Researcher: The target is a DNA-binding protein from Actinomycetota, or possibly one domain of it: MSDKKTIRTCVGCNKKEEKNKLIRIIQQNGELLIDHKNLLGSRGANLHKSLDCLNWAIKTKAFHKALKFSGALNTSQVLNEFSSEVP

The starting binder is a nanobody: QVQLVESGGGLVQPGGSLRLSCAASGFTISNRFMSWVRQAPGEGFEWVSSIFRDGDTLDGDSAKGRFTTSRDDAKNTLYLQMSNLQPEDTGVYYCATNDEDSYRFGYDSWGQGTQVTVSS

In silico complex, binder last:
């Protein structure tokens, strides 16, 4: 049995997925950030690396729910990272 | 066949205004998340603003209070109304979208861009 088959739910589309195929989103001081370093101890949300999943998570306030955060969330840095890759 | 064609760029003085247009063909723009993205000379891409399928908008830090994104569904056209332009807003402005669920960053479809130059 492989420890690497941890399953998580994408907060955007609500589908189950292997954790290693998802990115982890955290908040710090009301700023949404991609947790590239897999930091321990921070509350995180799992998301497909997909603009559709990101957009739905923003629209439905899924990050507020998953991160248990009630303030305004600034999405600029996450959208910048998603927008910075050229096809 | 999806196409996006930006227009409306030009040279303006600081404090000026421009309205950018993005004419879409091959799909219905109200069925997609649409974005404005810009690139300053020698820099990476910066997300400017987006419009959700239902017409709600999402503004980046550089756009808040100055730029307004809108859509004309009858003309299948996305707009960016820019006001109080500053030299830092100089760059090529693109509209972009993603019509499929790809597991990577980025947009699947981009226009050719329209140049905005703010010269003091």
């Amino acid at each position: 049995m492989s420890d690497k088959k941890t399953i998580r739910t994408c907060v955007g589309c609500n589908k189950k997925e292997e954790k290693n195929k998802l990115i982890r989103i955290i908040q710090q001081n009301g700023e949404l950030l991609i947790d590239h370093k897999n930091l321990l101890g921070s509350r995180g949300a799992n998301l497909h690396k997909s603009l559709d999943c990101l957009n739905w998570a923003i629209k439905t306030k899924a990050f507020h729910k998953a991160l248990k955060f009630s303030g305004a969330l600034n999405t600029s840095q996450v959208l910048n990272e998603f927008s910075s890759e050229v096809p | 066949q999806v196409q996006l064609v930006e227009s409306g760029g030009g040279l303006v003085q600081p404090g000026g205004s421009l309205r950018l247009s993005c004419a879409a063909s091959g799909f219905t723009i109200s069925n997609r998340f649409m974005s404005w993205v810009r690139q300053a000379p020698g820099e990476g891409f910066e997300w400017v603003s987006s419009i959700f399928r239902d017409g709600d908008t999402l503004d980046g830090d550089s756009a808040k209070g100055r730029f307004t994104t809108s859509r004309d569904d009858a003309k299948n056209t996305l707009y960016l109304q820019m006001s109080n332009l500053q030299p830092e807003d100089t760059g090529v402005y693109y509209c972009a979208t993603n019509d499929e669920d790809s597991y990577r960053f980025g947009y699947d479809s981009w226009g050719q861009g329209t140049q905005v130059t703010v010269s003091s």

How does it sit?

Modeller: All structures and binding effects here are computed, not measured. Numbering is sequential along each chain, rather than by an antibody scheme.

The binder's CDR1 Phe33 rests on target Asn55. In CDR2, Phe52 covers target Asn55, Ile58 and Lys59, while Asp54 and Asp56 form salt bridges to that lysine. Framework Trp47 lies against target Ser76 and Leu79. In CDR3, Tyr107 meets target Leu51 and Ser83, and Phe105 nestles among target Ile23, Ile34, Lys49, Phe82 and Glu85.

Researcher: What happens with R53N, N98Y, R104S and F105M together?

Modeller: That variant ranks worse. Binder Tyr98 gains hydrogen bonds to target Asp52 and Asn55, but Met105 loses the ring's contacts with target Ile23, Ile34 and Phe82. That hydrophobic loss may outweigh the gain, though no replacement is isolated.

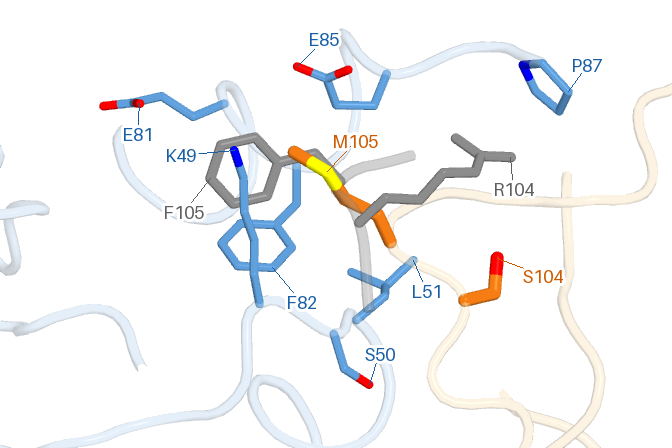
F105M and R104S near target Lys49, Leu51 and Glu85, with old side chains gray, new ones orange and target residues blue. Each close-up shows one of several predicted models, with close polar atoms joined by dashes; the description keeps to bonds found in a majority of the models.

Researcher: And F33M, F52M, E100S and Y103M?

Modeller: Predicted binding is greatly reduced. Binder Met33 adds contact with target Leu51, but Met52 no longer reaches target Ile58 or Lys59, and Met103 loses target Ser50. Flexible methionines may cover these surfaces less well than rings.

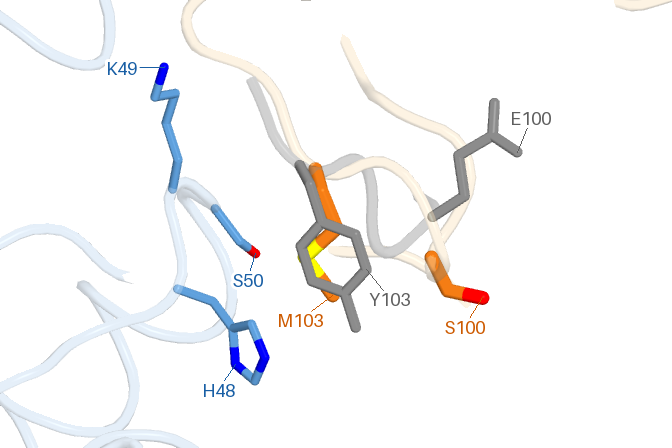
Y103M and E100S beside target His48, Lys49 and Ser50.

Researcher: How about F52Q, S102W, Y103V and R104W?

Modeller: This is a much poorer predicted binder, with no reliable placement on the target. Polar glutamine replaces the ring against target Ile58, but the bulky CDR3 tryptophans could also be responsible.

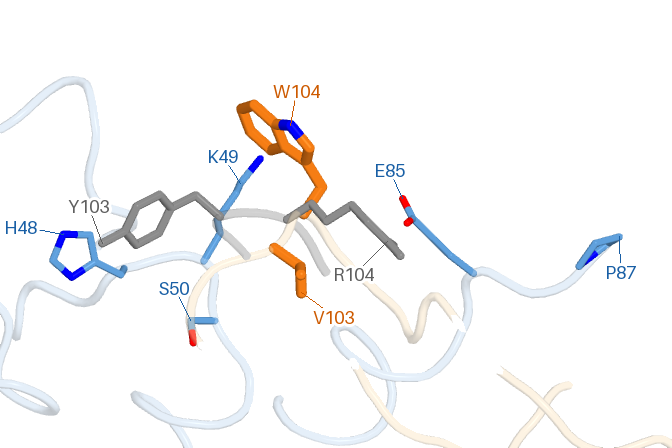
Y103V and R104W with target His48, Lys49 and Pro87.

Researcher: What do R53Y, N98S, D101N and F105R do?

Modeller: They are expected to reduce affinity sharply. Binder Arg105 forms a salt bridge with target Glu85, but approaches the like-charged Lys49 and gives up the hydrophobic contacts. Binder Ser98 also loses target Leu51. Removing Asp101's charge near target Asp52 does not rescue the combination.

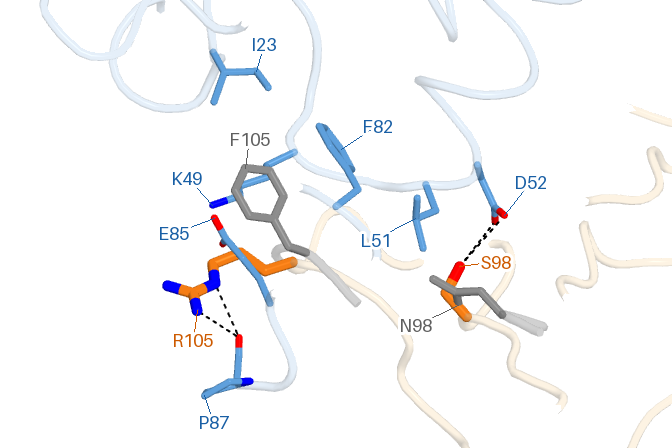
F105R and N98S with target Lys49, Leu51 and Glu85.

Researcher: What about R53P alone, in CDR2?

Modeller: It is predicted to be deleterious. Binder Arg53 only grazes target Asp52 and Trp56, whereas proline sits against Trp56. Added contact doesn't explain the decline; proline may strain the loop.

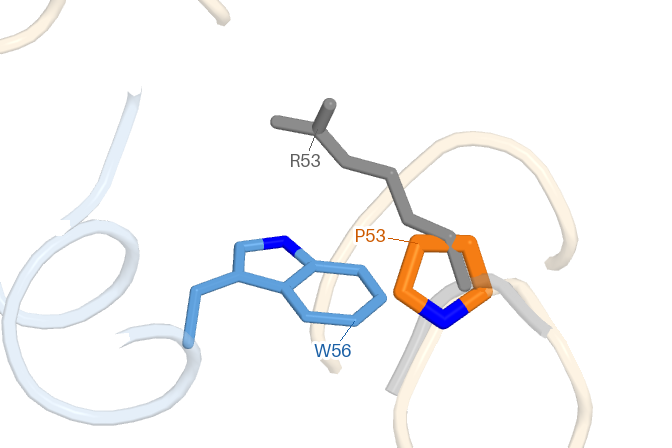
R53P beside target Trp56, with the old binder laid onto the new pose.

Researcher: And its neighbour, with D54E?

Modeller: That ranks far worse. Binder Asp54 pairs with target Lys59, and with glutamate the binding mode becomes uncertain. The charge is unchanged, so side-chain length may matter.

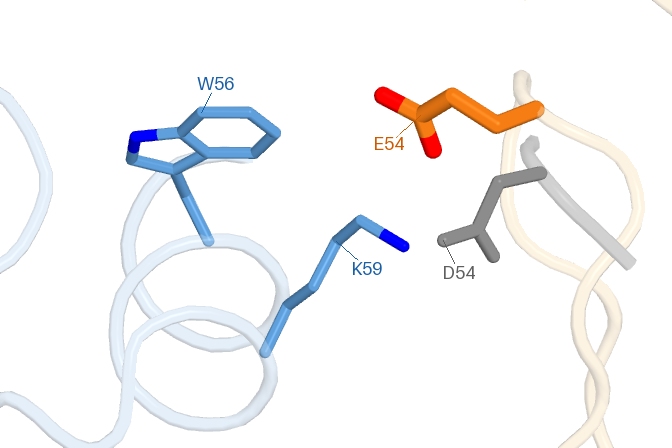
D54E near target Trp56 and Lys59.

Researcher: Take R53L, L58F, S102A and Y103H.

Modeller: Predicted binding falls steeply, and no dependable pose emerges. Binder Leu58 normally touches target Ile58 and Leu79, where phenylalanine might be too bulky, but the replacements cannot be separated.

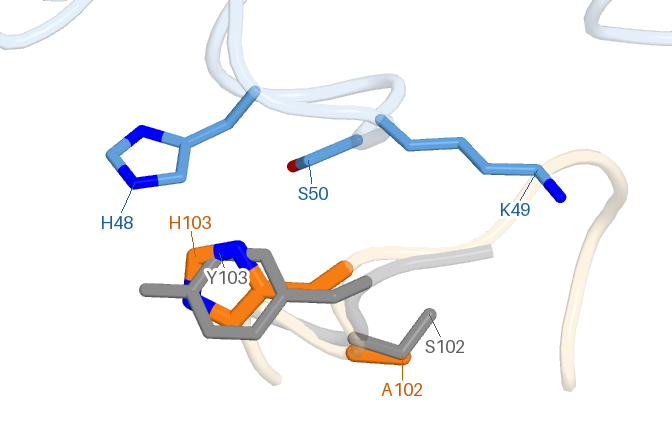
Y103H and S102A beside target His48, Lys49 and Ser50.

Researcher: What of F52G, R53K, E100G and S102N?

Modeller: The variant is a far poorer predicted binder, without a trustworthy pose. Glycine removes the ring covering target Asn55, Ile58 and Lys59, and the new glycines may loosen both loops.

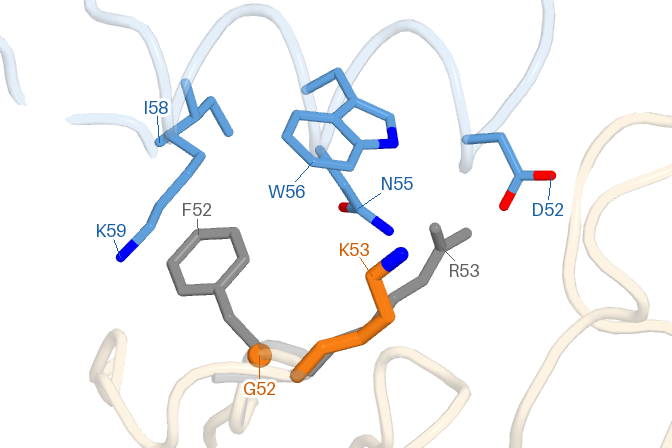
F52G and R53K near target Asn55, Trp56 and Lys59, with the variant laid onto the earlier design's pose.

Researcher: How does N98K fare?

Modeller: It is predicted to be strongly deleterious. Binder Asn98 rests on target Leu51; with lysine, the complex cannot be placed confidently. A long, charged chain may fit poorly there, despite target Asp52 nearby.

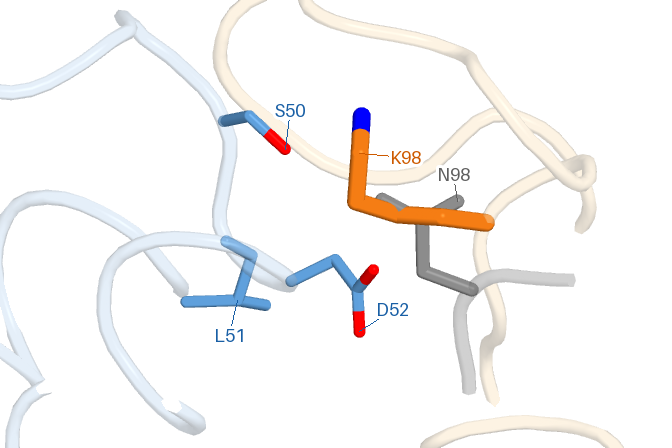
N98K beside target Ser50, Leu51 and Asp52.

Researcher: And F33H, F52L, D54L and G106Q?

Modeller: They rank much worse, leaving the pose unresolved. Together they alter the rings on target Asn55 and remove an acidic partner of target Lys59, so several causes are plausible. The starting design remains the current lead.

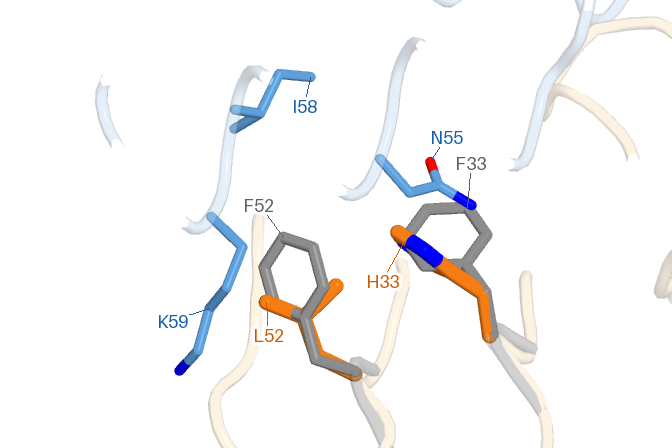
F52L and F33H near target Asn55, Ile58 and Lys59, with the variant laid onto the earlier design's pose.

Researcher: What does N98H do?

Modeller: Predicted binding is improved, making this the current lead. Histidine keeps the contact with target Leu51 and adds hydrogen bonds to target Asp52 and Asn55, while binder Ser102 gains a backbone hydrogen bond to target Ser50. Tyr98 reached the same partners as histidine, so the accompanying replacements may have held that variant back.

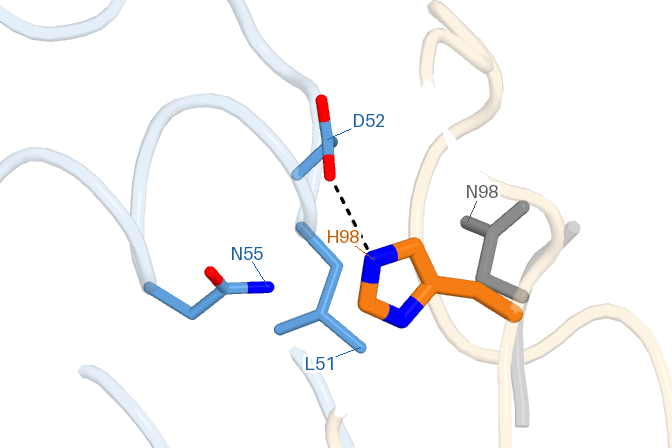
N98H with target Leu51, Asp52 and Asn55.

Researcher: And Y103R on top of that?

Modeller: It is expected to enhance affinity, and joins His98 in the current lead. Like tyrosine, arginine lies against target His48, and binder Arg53 now settles on target Trp56. But Arg103 also nears the positive target Lys15, so the contacts don't clearly explain the gain.

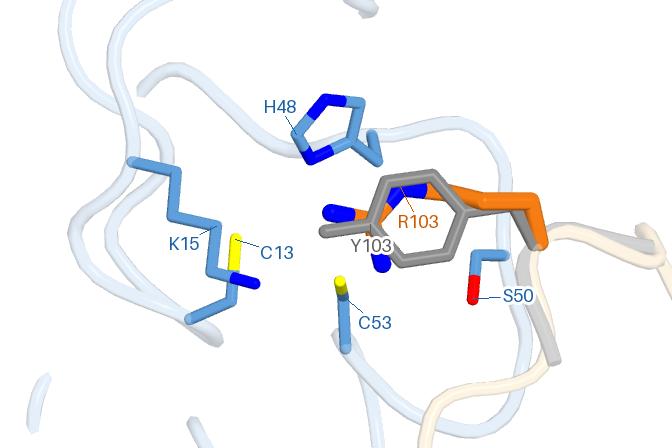
Y103R near target Lys15, His48 and Ser50.

Researcher: What about R104Y?

Modeller: It ranks worse than the current lead. Tyrosine reaches target Pro87, but the backbone hydrogen bond that Arg104 makes to target Leu51 in the lead disappears, as does binder Tyr107's bond to target Ser83. The loop may shift unfavorably.

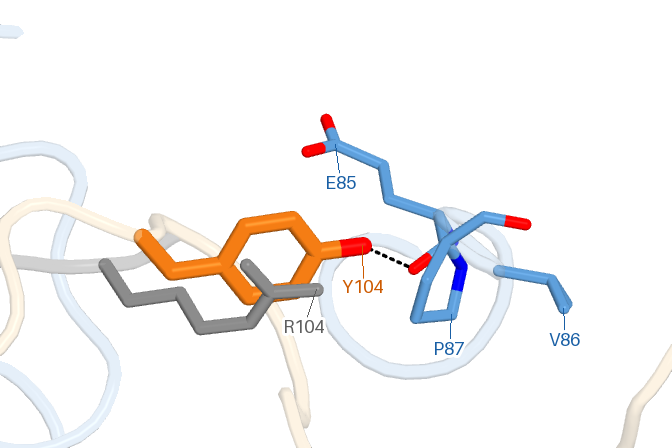
R104Y beside target Glu85, Val86 and Pro87.

Researcher: How do H98N, S102T, R104H and F105W fare together?

Modeller: They give a better predicted binder, which becomes the current lead and retains Arg103. Binder Trp105 spreads across target Ile23, Ile34, Leu47, Val78 and Phe82, whereas Phe105 in the previous lead touches only Phe82 of these. Binder His104 reaches target Pro87 while bonding backbone to backbone with target Lys49, and Thr102 keeps the bond to target Ser50. Returning to Asn98 gives up the bond to target Asn55. Fuller hydrophobic packing is a plausible explanation, but no replacement can take sole credit.

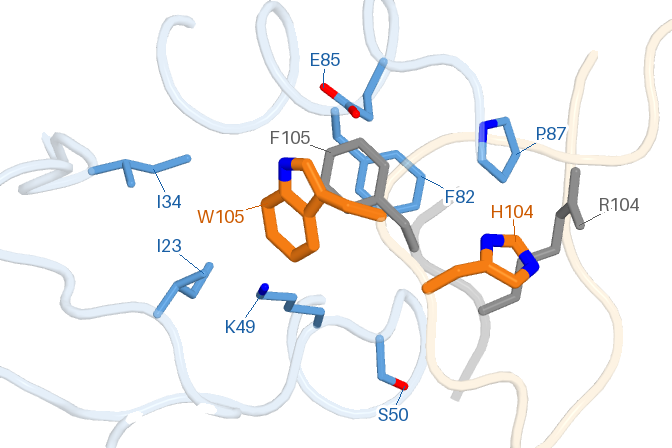
F105W and R104H among target Ile23, Ile34, Phe82 and Pro87.

Researcher: And Y107M?

Modeller: Predicted binding is sharply reduced, with no convincing pose. Binder Tyr107 spans target Leu51, Phe82 and Ser83, and methionine probably cannot replace that broad, flat surface.

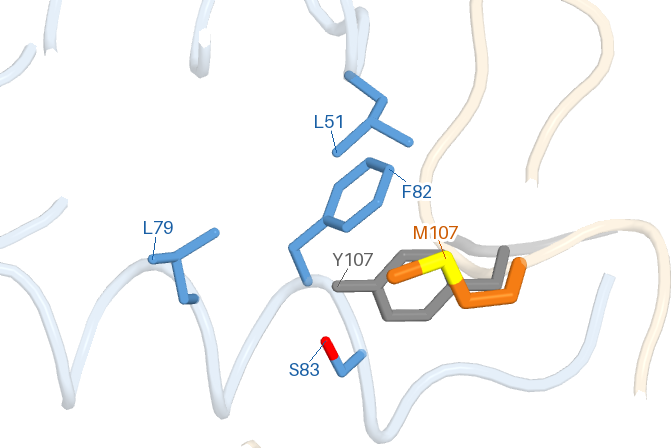
Y107M near target Leu51, Phe82 and Ser83.

Researcher: What does F33M do by itself?

Modeller: It ranks far worse. Methionine keeps target Asn55 but here loses Leu51, and binder Asp101 loses its backbone hydrogen bond to target Asp52. Met33 does touch Leu51 in the earlier combination, which also ranks poorly, so the ring's shape may matter more than that contact.

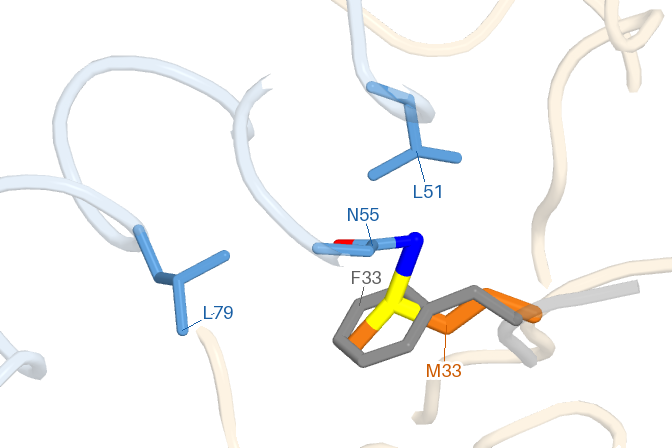
F33M with target Leu51, Asn55 and Leu79.

Researcher: And G106N?

Modeller: It is expected to reduce affinity greatly. Glycine only brushes the target, while asparagine hydrogen-bonds to target Glu85. However, binder Phe45 loses target Ser83, and binder Asp101 loses its bond to target Asp52. Glycine may allow a loop shape that asparagine disturbs.

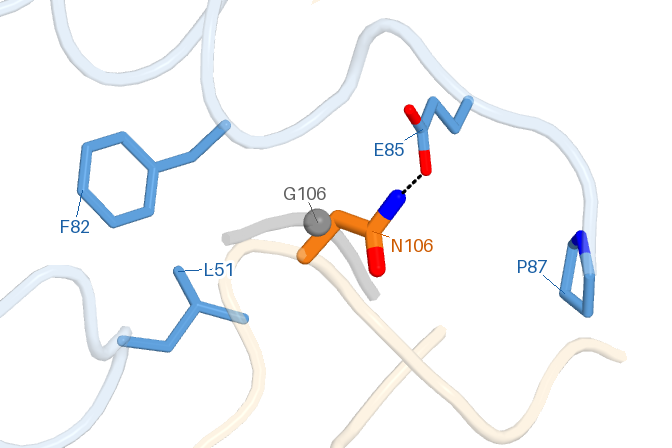
G106N near target Phe82, Glu85 and Pro87.

Researcher: Which design comes out best overall?

Modeller: The one carrying S102T, Y103R, R104H and F105W, with Asn98 restored. It ranks far better than the start, and its predicted interface is confident: QVQLVESGGGLVQPGGSLRLSCAASGFTISNRFMSWVRQAPGEGFEWVSSIFRDGDTLDGDSAKGRFTTSRDDAKNTLYLQMSNLQPEDTGVYYCATNDEDTRHWGYDSWGQGTQVTVSS

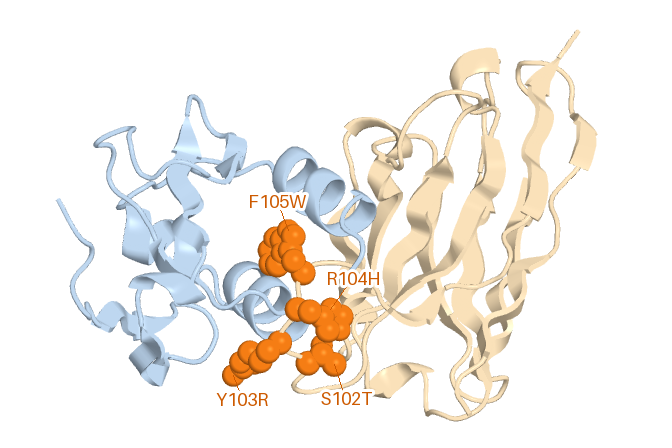
The whole final complex, with the target pale blue, the binder pale orange and side chains that differ from the start as orange spheres.

Researcher: So what does this target want from a binder?

Modeller: The predictions favor a large aromatic at binder position 105, filling the hydrophobic patch around target Ile23, Ile34 and Phe82. They favor keeping binder Phe33 and Tyr107 against target Leu51, Phe52 over target Ile58, and short acidic side chains at binder positions 54 and 56 for target Lys59. Framework Trp47 remains against target Leu79, though no variant tests it.

In CDR3, they favor histidine or asparagine at 98, arginine at 103, glycine at 106, and backbone hydrogen bonds to the target's Lys49 to Asp52 stretch. They disfavor methionine in place of the rings at 33 and 107, lysine at 98, tyrosine at 104, proline at 53 and even glutamate at 54. A new contact is not enough if established ones are lost.